# Fitting a nanobody to a charged helical surface

How does a binder grip a surface that water already solvates well? This site, on a bacterial polymerase nucleotidyl transferase domain-containing protein, is mostly helical, with charged and amide side chains surrounding a few nonpolar ones. Any polar group buried there loses contact with water and needs a new partner.

Target sequence: MDVRTVIDGMNRNLKLRFSDYRGVYFFGSRQRGDFQEDSDYDLVFVFDGKPDWRKEDQIRDIVYQHALEYDVIIDGKYYAQDEIEHYRTPFCEIVYKEGKFYGV

Starting nanobody (VHH): QVQLQESGGGLVQPGGSLRLSCAASGSISGLFTVGWYRQPPGKQREWVATIYRTGFILYADSVKGRFAISRDNAKNTVYLQMNDLKPEDTAVYYCNAQDRPDESWGQGTQVTVSS

Nothing here is measured: all structures and binding outcomes are a model's predictions. Numbering runs sequentially along each chain rather than following an antibody scheme.

At the start, binder F32 in CDR1 lies against target Q65, H66 and E69. CDR2 meets target N13, D61, I62, Q65 and E69, while CDR3 reaches target R12, N13, E69 and Y70. From the framework, Y37 and W105 cover target L16, and W47 rests on target R17. Each candidate is made from the running best and compared with it.

## Candidate 1: T54G/L58F

T54G/L58F gives a poorer predicted binder than the start. Binder T54 hydrogen-bonds to target Q65, and binder L58 touches target I62. Glycine cannot make that side-chain bond and phenylalanine needs more room, but the variant cannot be placed reliably, so either explanation is an inference.

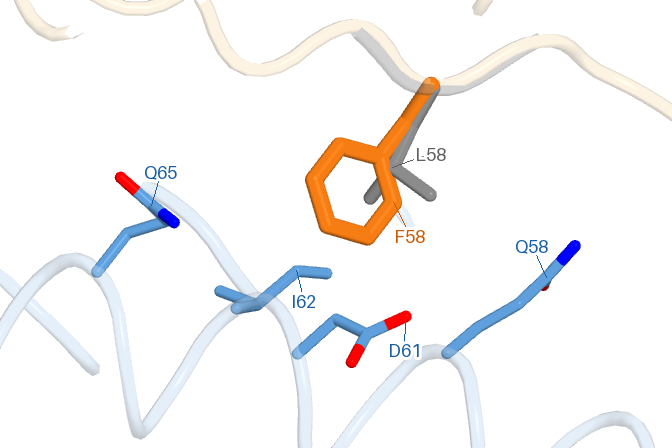
L58F overlaid on the earlier pose near target Q58, D61, I62 and Q65, with the old side chain gray, the new one orange and target residues blue. Dashes in these pictures mark polar contacts in a single prediction; the text counts only contacts that most of the models share.

## Candidate 2: Y52A/T54V

Y52A/T54V is computed to be strongly unfavorable. Binder Y52 hydrogen-bonds to target N13 and leans on target Q65. Alanine removes its ring, while valine keeps the shape of binder T54 without the hydroxyl. No dependable pose emerges, though stripping polar partners from the target's amides is a plausible cost.

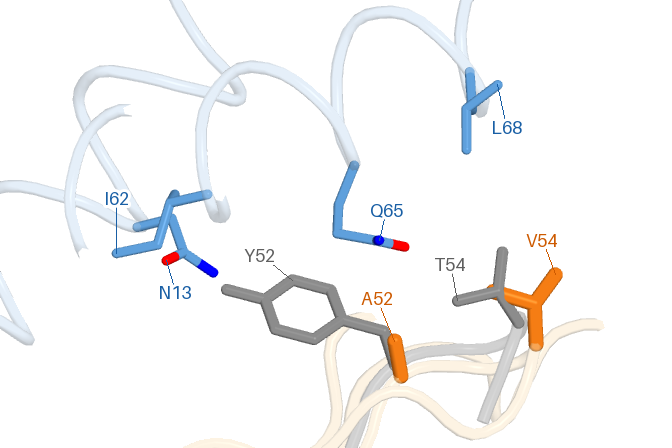
Y52A/T54V overlaid on the earlier pose, with target N13, I62, Q65 and L68.

## Candidate 3: L58Q

With L58Q, predicted binding is about unchanged. The binder trades nonpolar contact with target I62 for a hydrogen bond to target R17, and binder F32 loses its hold on target Q65, H66 and E69. Gain and loss may cancel. The start remains the running best.

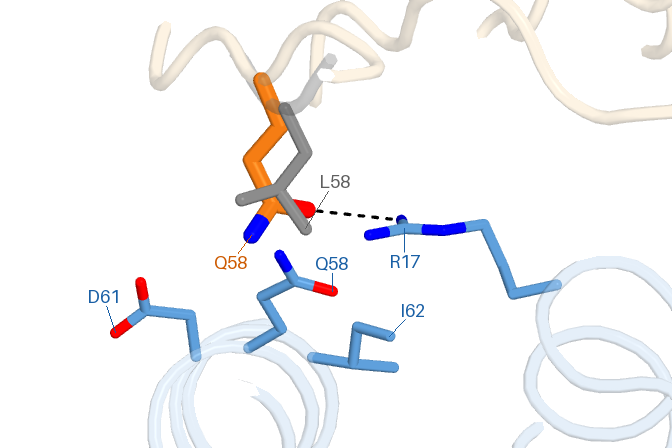
L58Q beside target R17, Q58, D61 and I62.

## Candidate 4: F56Y/L58F

F56Y/L58F is far less likely to bind, by the model. Binder F56 lies against target D61 and Q65, with binder L58 on neighboring target I62. Both edits add bulk along the same helix and may crowd it, although the new arrangement is too uncertain to show this.

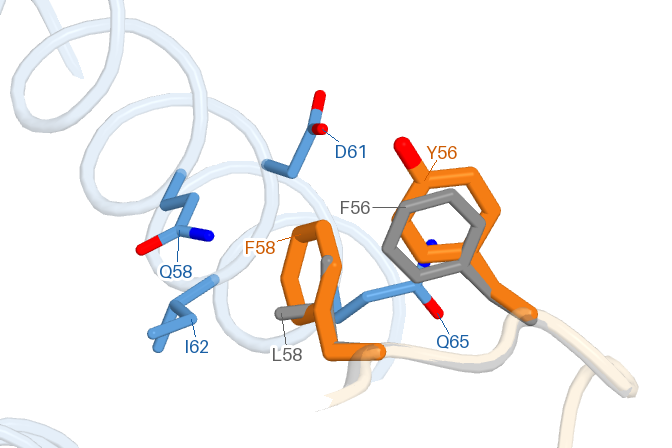
F56Y/L58F overlaid on the earlier pose, with target Q58, D61, I62 and Q65.

## Candidate 5: R53S/Q98L

R53S/Q98L is predicted to destabilize the complex greatly. Binder R53 forms a salt bridge with target E69, while binder Q98 touches target R12 and hydrogen-bonds to target N13. Serine lacks the charge and leucine the amide. With no trustworthy pose and both changed together, their shares of the loss are unknown.

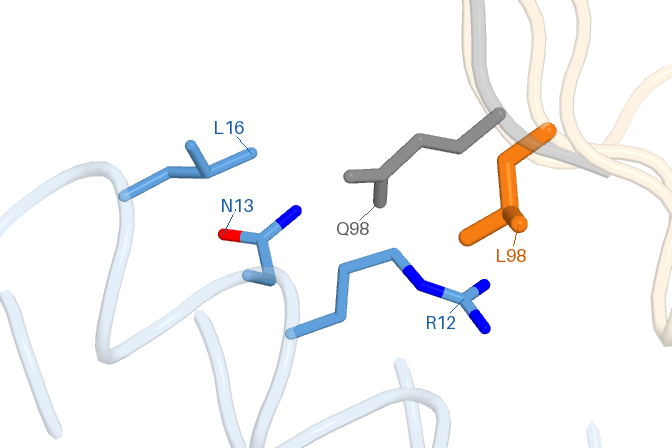
Q98L near target R12, N13 and L16.

## Candidate 6: R53M/P101L

R53M/P101L makes a much poorer predicted binder, and its placement is unresolved. Methionine is long but neutral, so it cannot keep the salt bridge to target E69. Binder P101 bonds to target R12 through its backbone, which leucine could also do, though a bulkier side chain might disturb the loop.

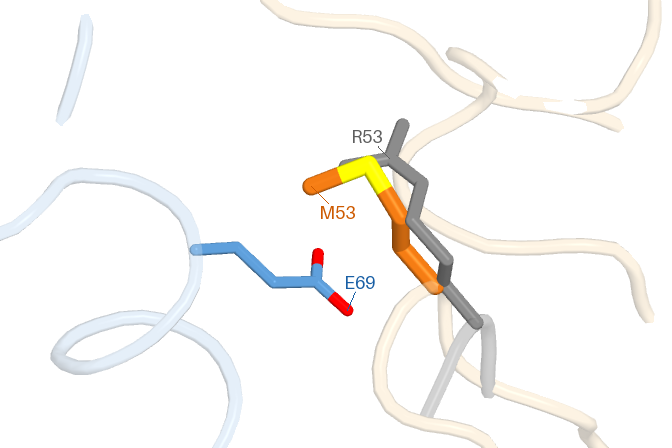
R53M beside target E69.

## Candidate 7: T33Q/R53K/Q98F

T33Q/R53K/Q98F is computed to be favorable and becomes the running best. Where binder T33 only grazes target N13, the longer glutamine hydrogen-bonds to target N13 and R17. Lysine preserves the salt bridge to target E69. Binder F98 gives up a hydrogen bond but spreads over target G9, R12 and N13, where glycine probably leaves room for a ring.

Elsewhere, the backbone of binder Y59 gains a bond to target Q58, binder R100 loses its polar links to target E69, and binder E103 stops resting on target R12. The improvement belongs to the edits as a group.

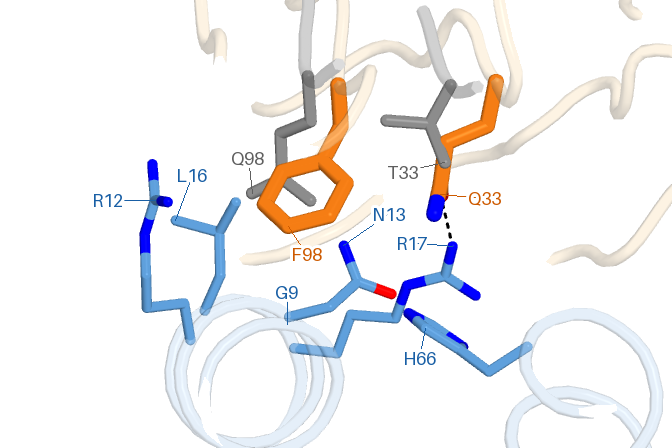
T33Q and Q98F among target G9, R12, N13, L16, R17 and H66.

## Candidate 8: F56Y

F56Y alone is less likely to bind, by the model. Tyrosine keeps the contacts with target D61 and Q65 and adds a hydrogen bond to that aspartate, but binder F98 slips off target N13. The new bond may not repay the cost of taking its partners out of water.

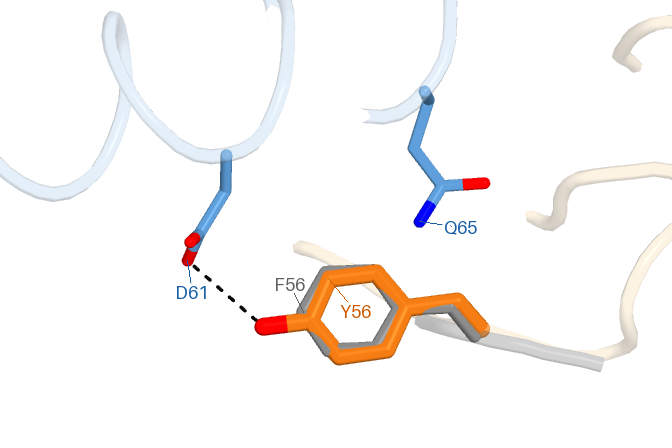
F56Y against target D61 and Q65.

## Candidate 9: Q33S

Q33S is predicted to destabilize the complex severely. Binder Q33 hydrogen-bonds to target N13 and R17, and with serine the model finds no convincing pose. Since both side chains are polar, this single edit suggests that the length and amide group of glutamine matter.

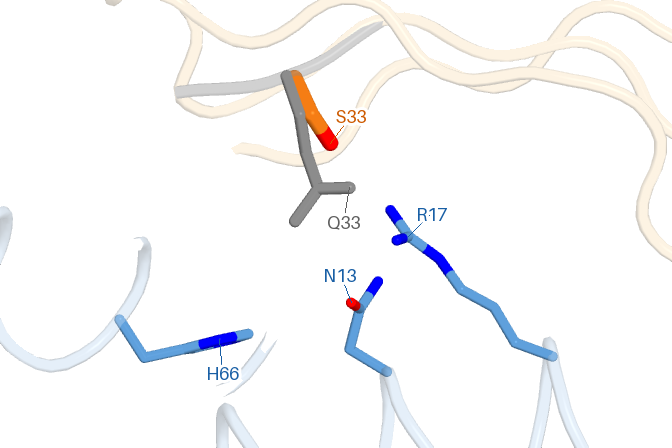
Q33S near target N13, R17 and H66.

## Candidate 10: T54G/N96S/R100G

T54G/N96S/R100G is computed to be highly unfavorable. The edits remove side chains that hydrogen-bond to target Q65, brush target L16, and lie on target T5 and Y70, respectively. The glycines may also loosen their loops, but the pose is too doubtful to separate these effects.

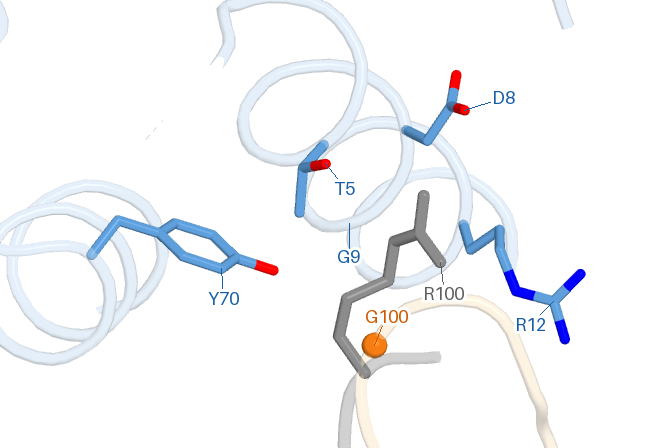
R100G with target T5, D8, G9, R12 and Y70.

## Candidate 11: K53N/F98Q

K53N/F98Q is about as likely to bind as the running best, by the model, and is not kept. Binder N53 loses the salt bridge to target E69. Binder Q98 exchanges the ring's packing for a hydrogen bond to target N13, and binder R100 gains one to the backbone of target E69. These bonds may compensate, and the salt bridge appears dispensable in this setting.

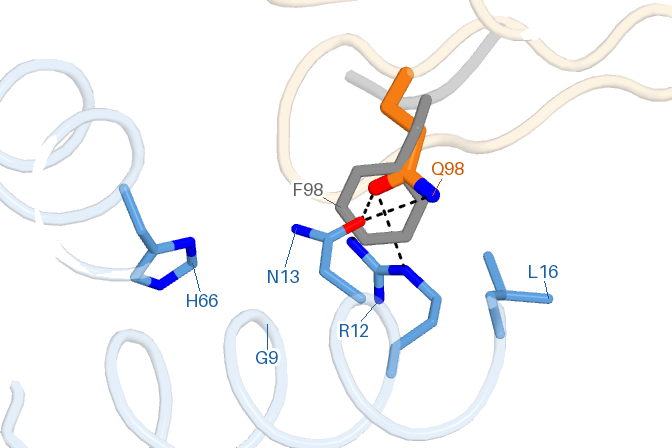
F98Q among target G9, R12, N13, L16 and H66.

## Candidate 12: L58Q

L58Q on the present background is predicted to stabilize the complex and is carried forward. Leucine here rests on target D61, whereas glutamine hydrogen-bonds to target R17 and to both side chain and backbone of target Q58. Binder R100 regains its salt bridge to target E69, while binder Q33 and T50 release target R17.

An amide seems to suit these polar neighbors. The same edit is neutral in candidate 3, so its value depends on the rest of the binder.

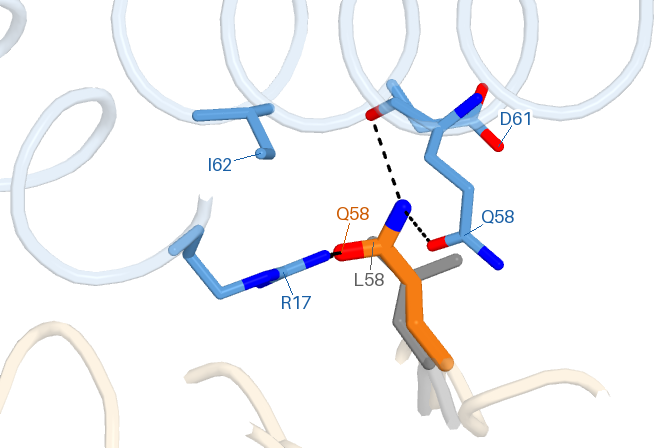
L58Q with target R17, Q58, D61 and I62.

## Candidate 13: Q33S/Q58L/F98Q

Q33S/Q58L/F98Q yields a far poorer predicted binder. Binder Q33 now only skims target N13, and serine makes no lasting contact. Binder L58 touches target I62 in place of the bonds to target R17 and Q58, and binder W47 also loses target Q58. Binder Q98 swaps broad packing for a bond to target N13. The interface probably weakens in several places at once.

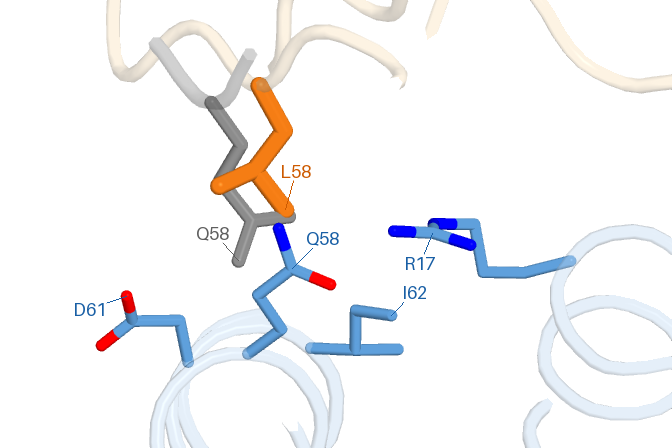
Q58L beside target R17, Q58, D61 and I62.

## Candidate 14: F32W

F32W is computed to be unfavorable. Tryptophan covers target Q65, H66 and E69 just as phenylalanine does. Binder R100 gains a bond to the backbone of target E69, but binder F98 loses target G9. The larger ring may nudge CDR3, though the contacts give no clear explanation.

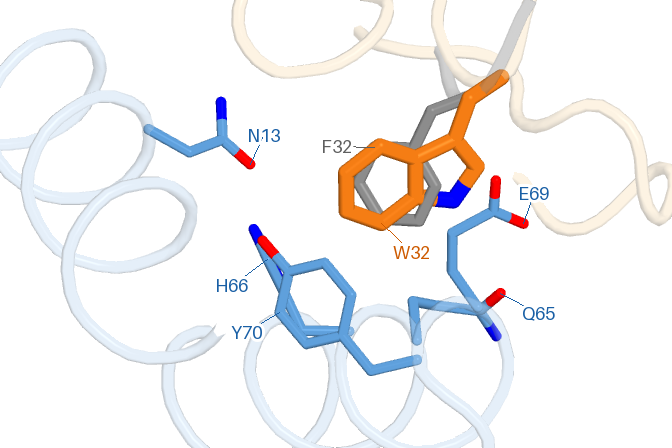
F32W near target N13, Q65, H66, E69 and Y70.

## Candidate 15: F56L/E103D

F56L/E103D is a better predicted binder and takes over as the running best. Leucine retains the packing on target D61 and Q65, and binder T54 now settles against that glutamine too. Binder D103 only brushes target L16, giving up glutamate's salt bridge to target R12, which binder D102 takes up. A smaller side chain at binder position 56 may let CDR2 sit closer, but neither edit is tested alone.

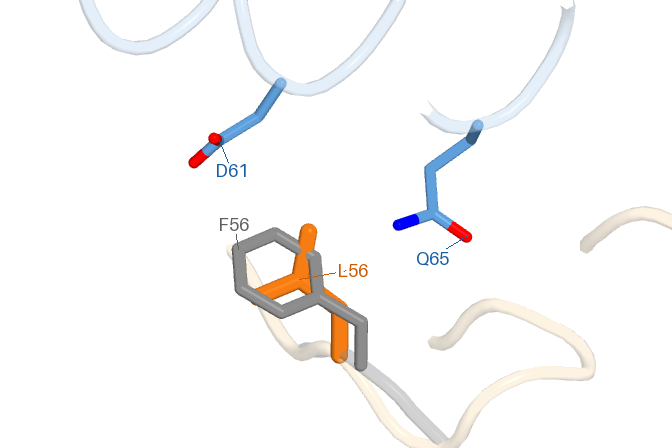
F56L against target D61 and Q65.

## Candidate 16: G30D/P101A

G30D/P101A is more likely to bind, by the model, and both edits are kept. Binder position 30 has no stable target contact before or after, and binder A101 retains the backbone bond to target R12, so direct contacts do not explain the gain.

Nearby, binder Q33 regains its bond to target N13, binder F98 exchanges target G9 for L16, and binder R100 shifts its packing from target Y70 to M1. Removing proline's constraint may allow CDR3 to resettle.

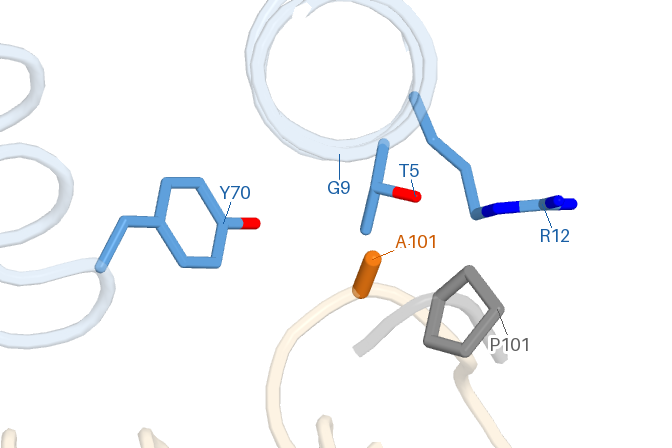
P101A with target T5, G9, R12 and Y70.

## Candidate 17: Y52M/Y59I

Y52M/Y59I is predicted to destabilize the complex sharply, and no reliable pose is found. Binder Y52 by now hydrogen-bonds to target R17 while lying on target Q65, and methionine has neither its hydroxyl nor its ring. Binder Y59 bonds to target Q58 through the backbone, which isoleucine retains. That makes Y52M the likelier cause, without isolating it.

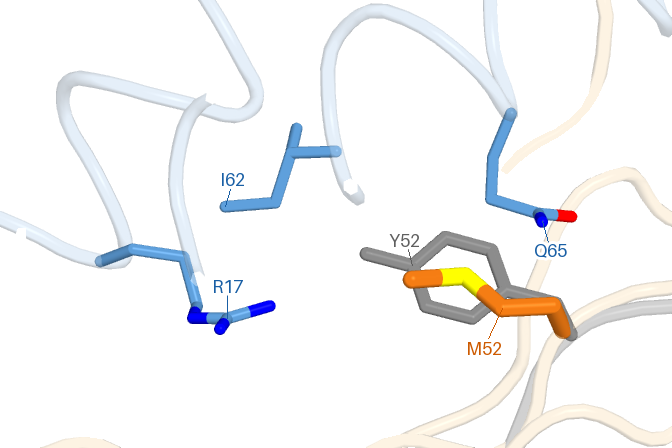
Y52M overlaid on the earlier pose, with target R17, I62 and Q65.

## Candidate 18: Q58L/F98Q/A101E

Q58L/F98Q/A101E is much less likely to bind, by the model. Binder L58 offers only glancing contacts in place of bonds to target R17 and Q58. Binder Q98 bonds to target N13 and the backbone of target G9 but forfeits the ring's packing. Binder E101 scarcely reaches target R12 despite their opposite charges, and binder D103 loses the salt bridge it makes to that arginine in the running best.

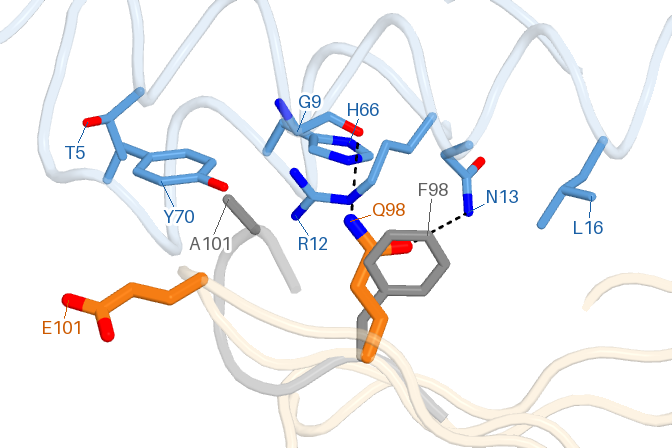
F98Q and A101E among target residues including G9, R12, N13 and L16.

## Candidate 19: F98Q

F98Q by itself is computed to be unfavorable. A hydrogen bond to target N13 replaces packing across target R12, N13 and L16, and binder R100 moves from target M1 toward target R12 and Y70. The ring's broad contact seems worth more here than the amide's bond. Candidate 11, where F98Q with K53N is neutral, shows that this preference may depend on context.

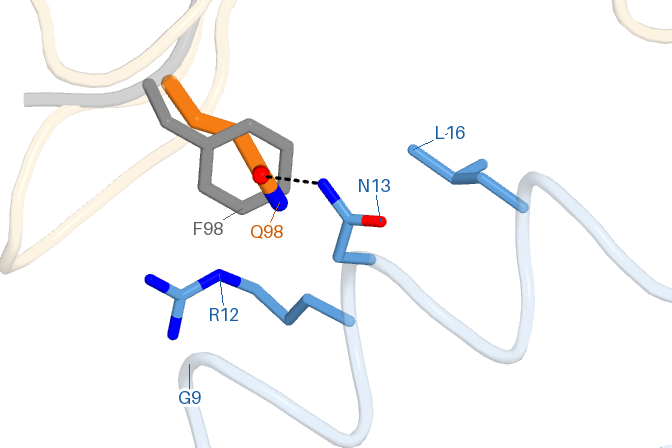
F98Q beside target G9, R12, N13 and L16.

## The resulting design

The overall best is candidate 16, a far better predicted binder than the start, with a confidently modelled interface. It carries G30D/T33Q/R53K/F56L/L58Q/Q98F/P101A/E103D.

Final sequence: QVQLQESGGGLVQPGGSLRLSCAASGSISDLFQVGWYRQPPGKQREWVATIYKTGLIQYADSVKGRFAISRDNAKNTVYLQMNDLKPEDTAVYYCNAFDRADDSWGQGTQVTVSS

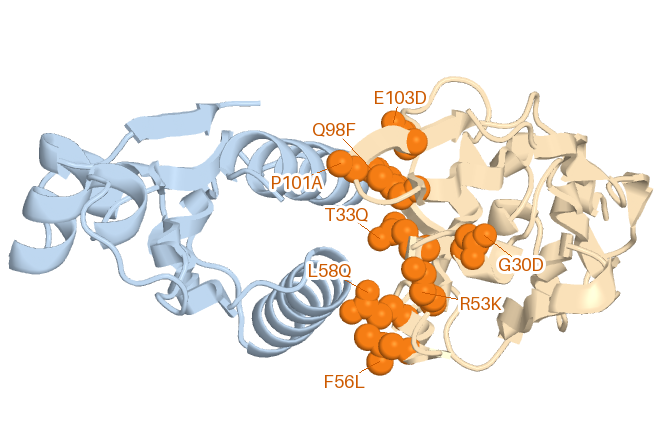
The whole final complex, with the target pale blue, the binder pale orange and side chains that differ from the start as orange spheres.

## What this target wants from a binder

The predictions favor polar side chains long enough to reach target N13, R17 and Q58: glutamine at binder positions 33 and 58, and tyrosine at 52. Binder T54 supplies a hydroxyl for target Q65. Every candidate that replaces binder Y52 or T54 is a poorer predicted binder, though always with other edits present.

Around these bonds, the model prefers well-sized nonpolar groups. Binder F98 covers target R12, N13 and L16, binder F32 covers target Q65, H66 and E69, and binder L56 suffices against target D61 and Q65. The unedited framework residues Y37, W47 and W105 complete the packing.

Charges are matched, with binder K53 and R100 facing target E69 and an acidic CDR3 residue facing target R12, although the charge at binder position 53 is not always needed. Binder position 101 works through its backbone, and alanine is enough.

The predictions argue against shortening binder Q33 to serine, enlarging binder F32 to tryptophan, placing tyrosine at binder position 56, or replacing binder F98 with glutamine in the final design. Phenylalanine at binder position 58 and glycine at 54 or 100 are also suspect, though seen only in combinations.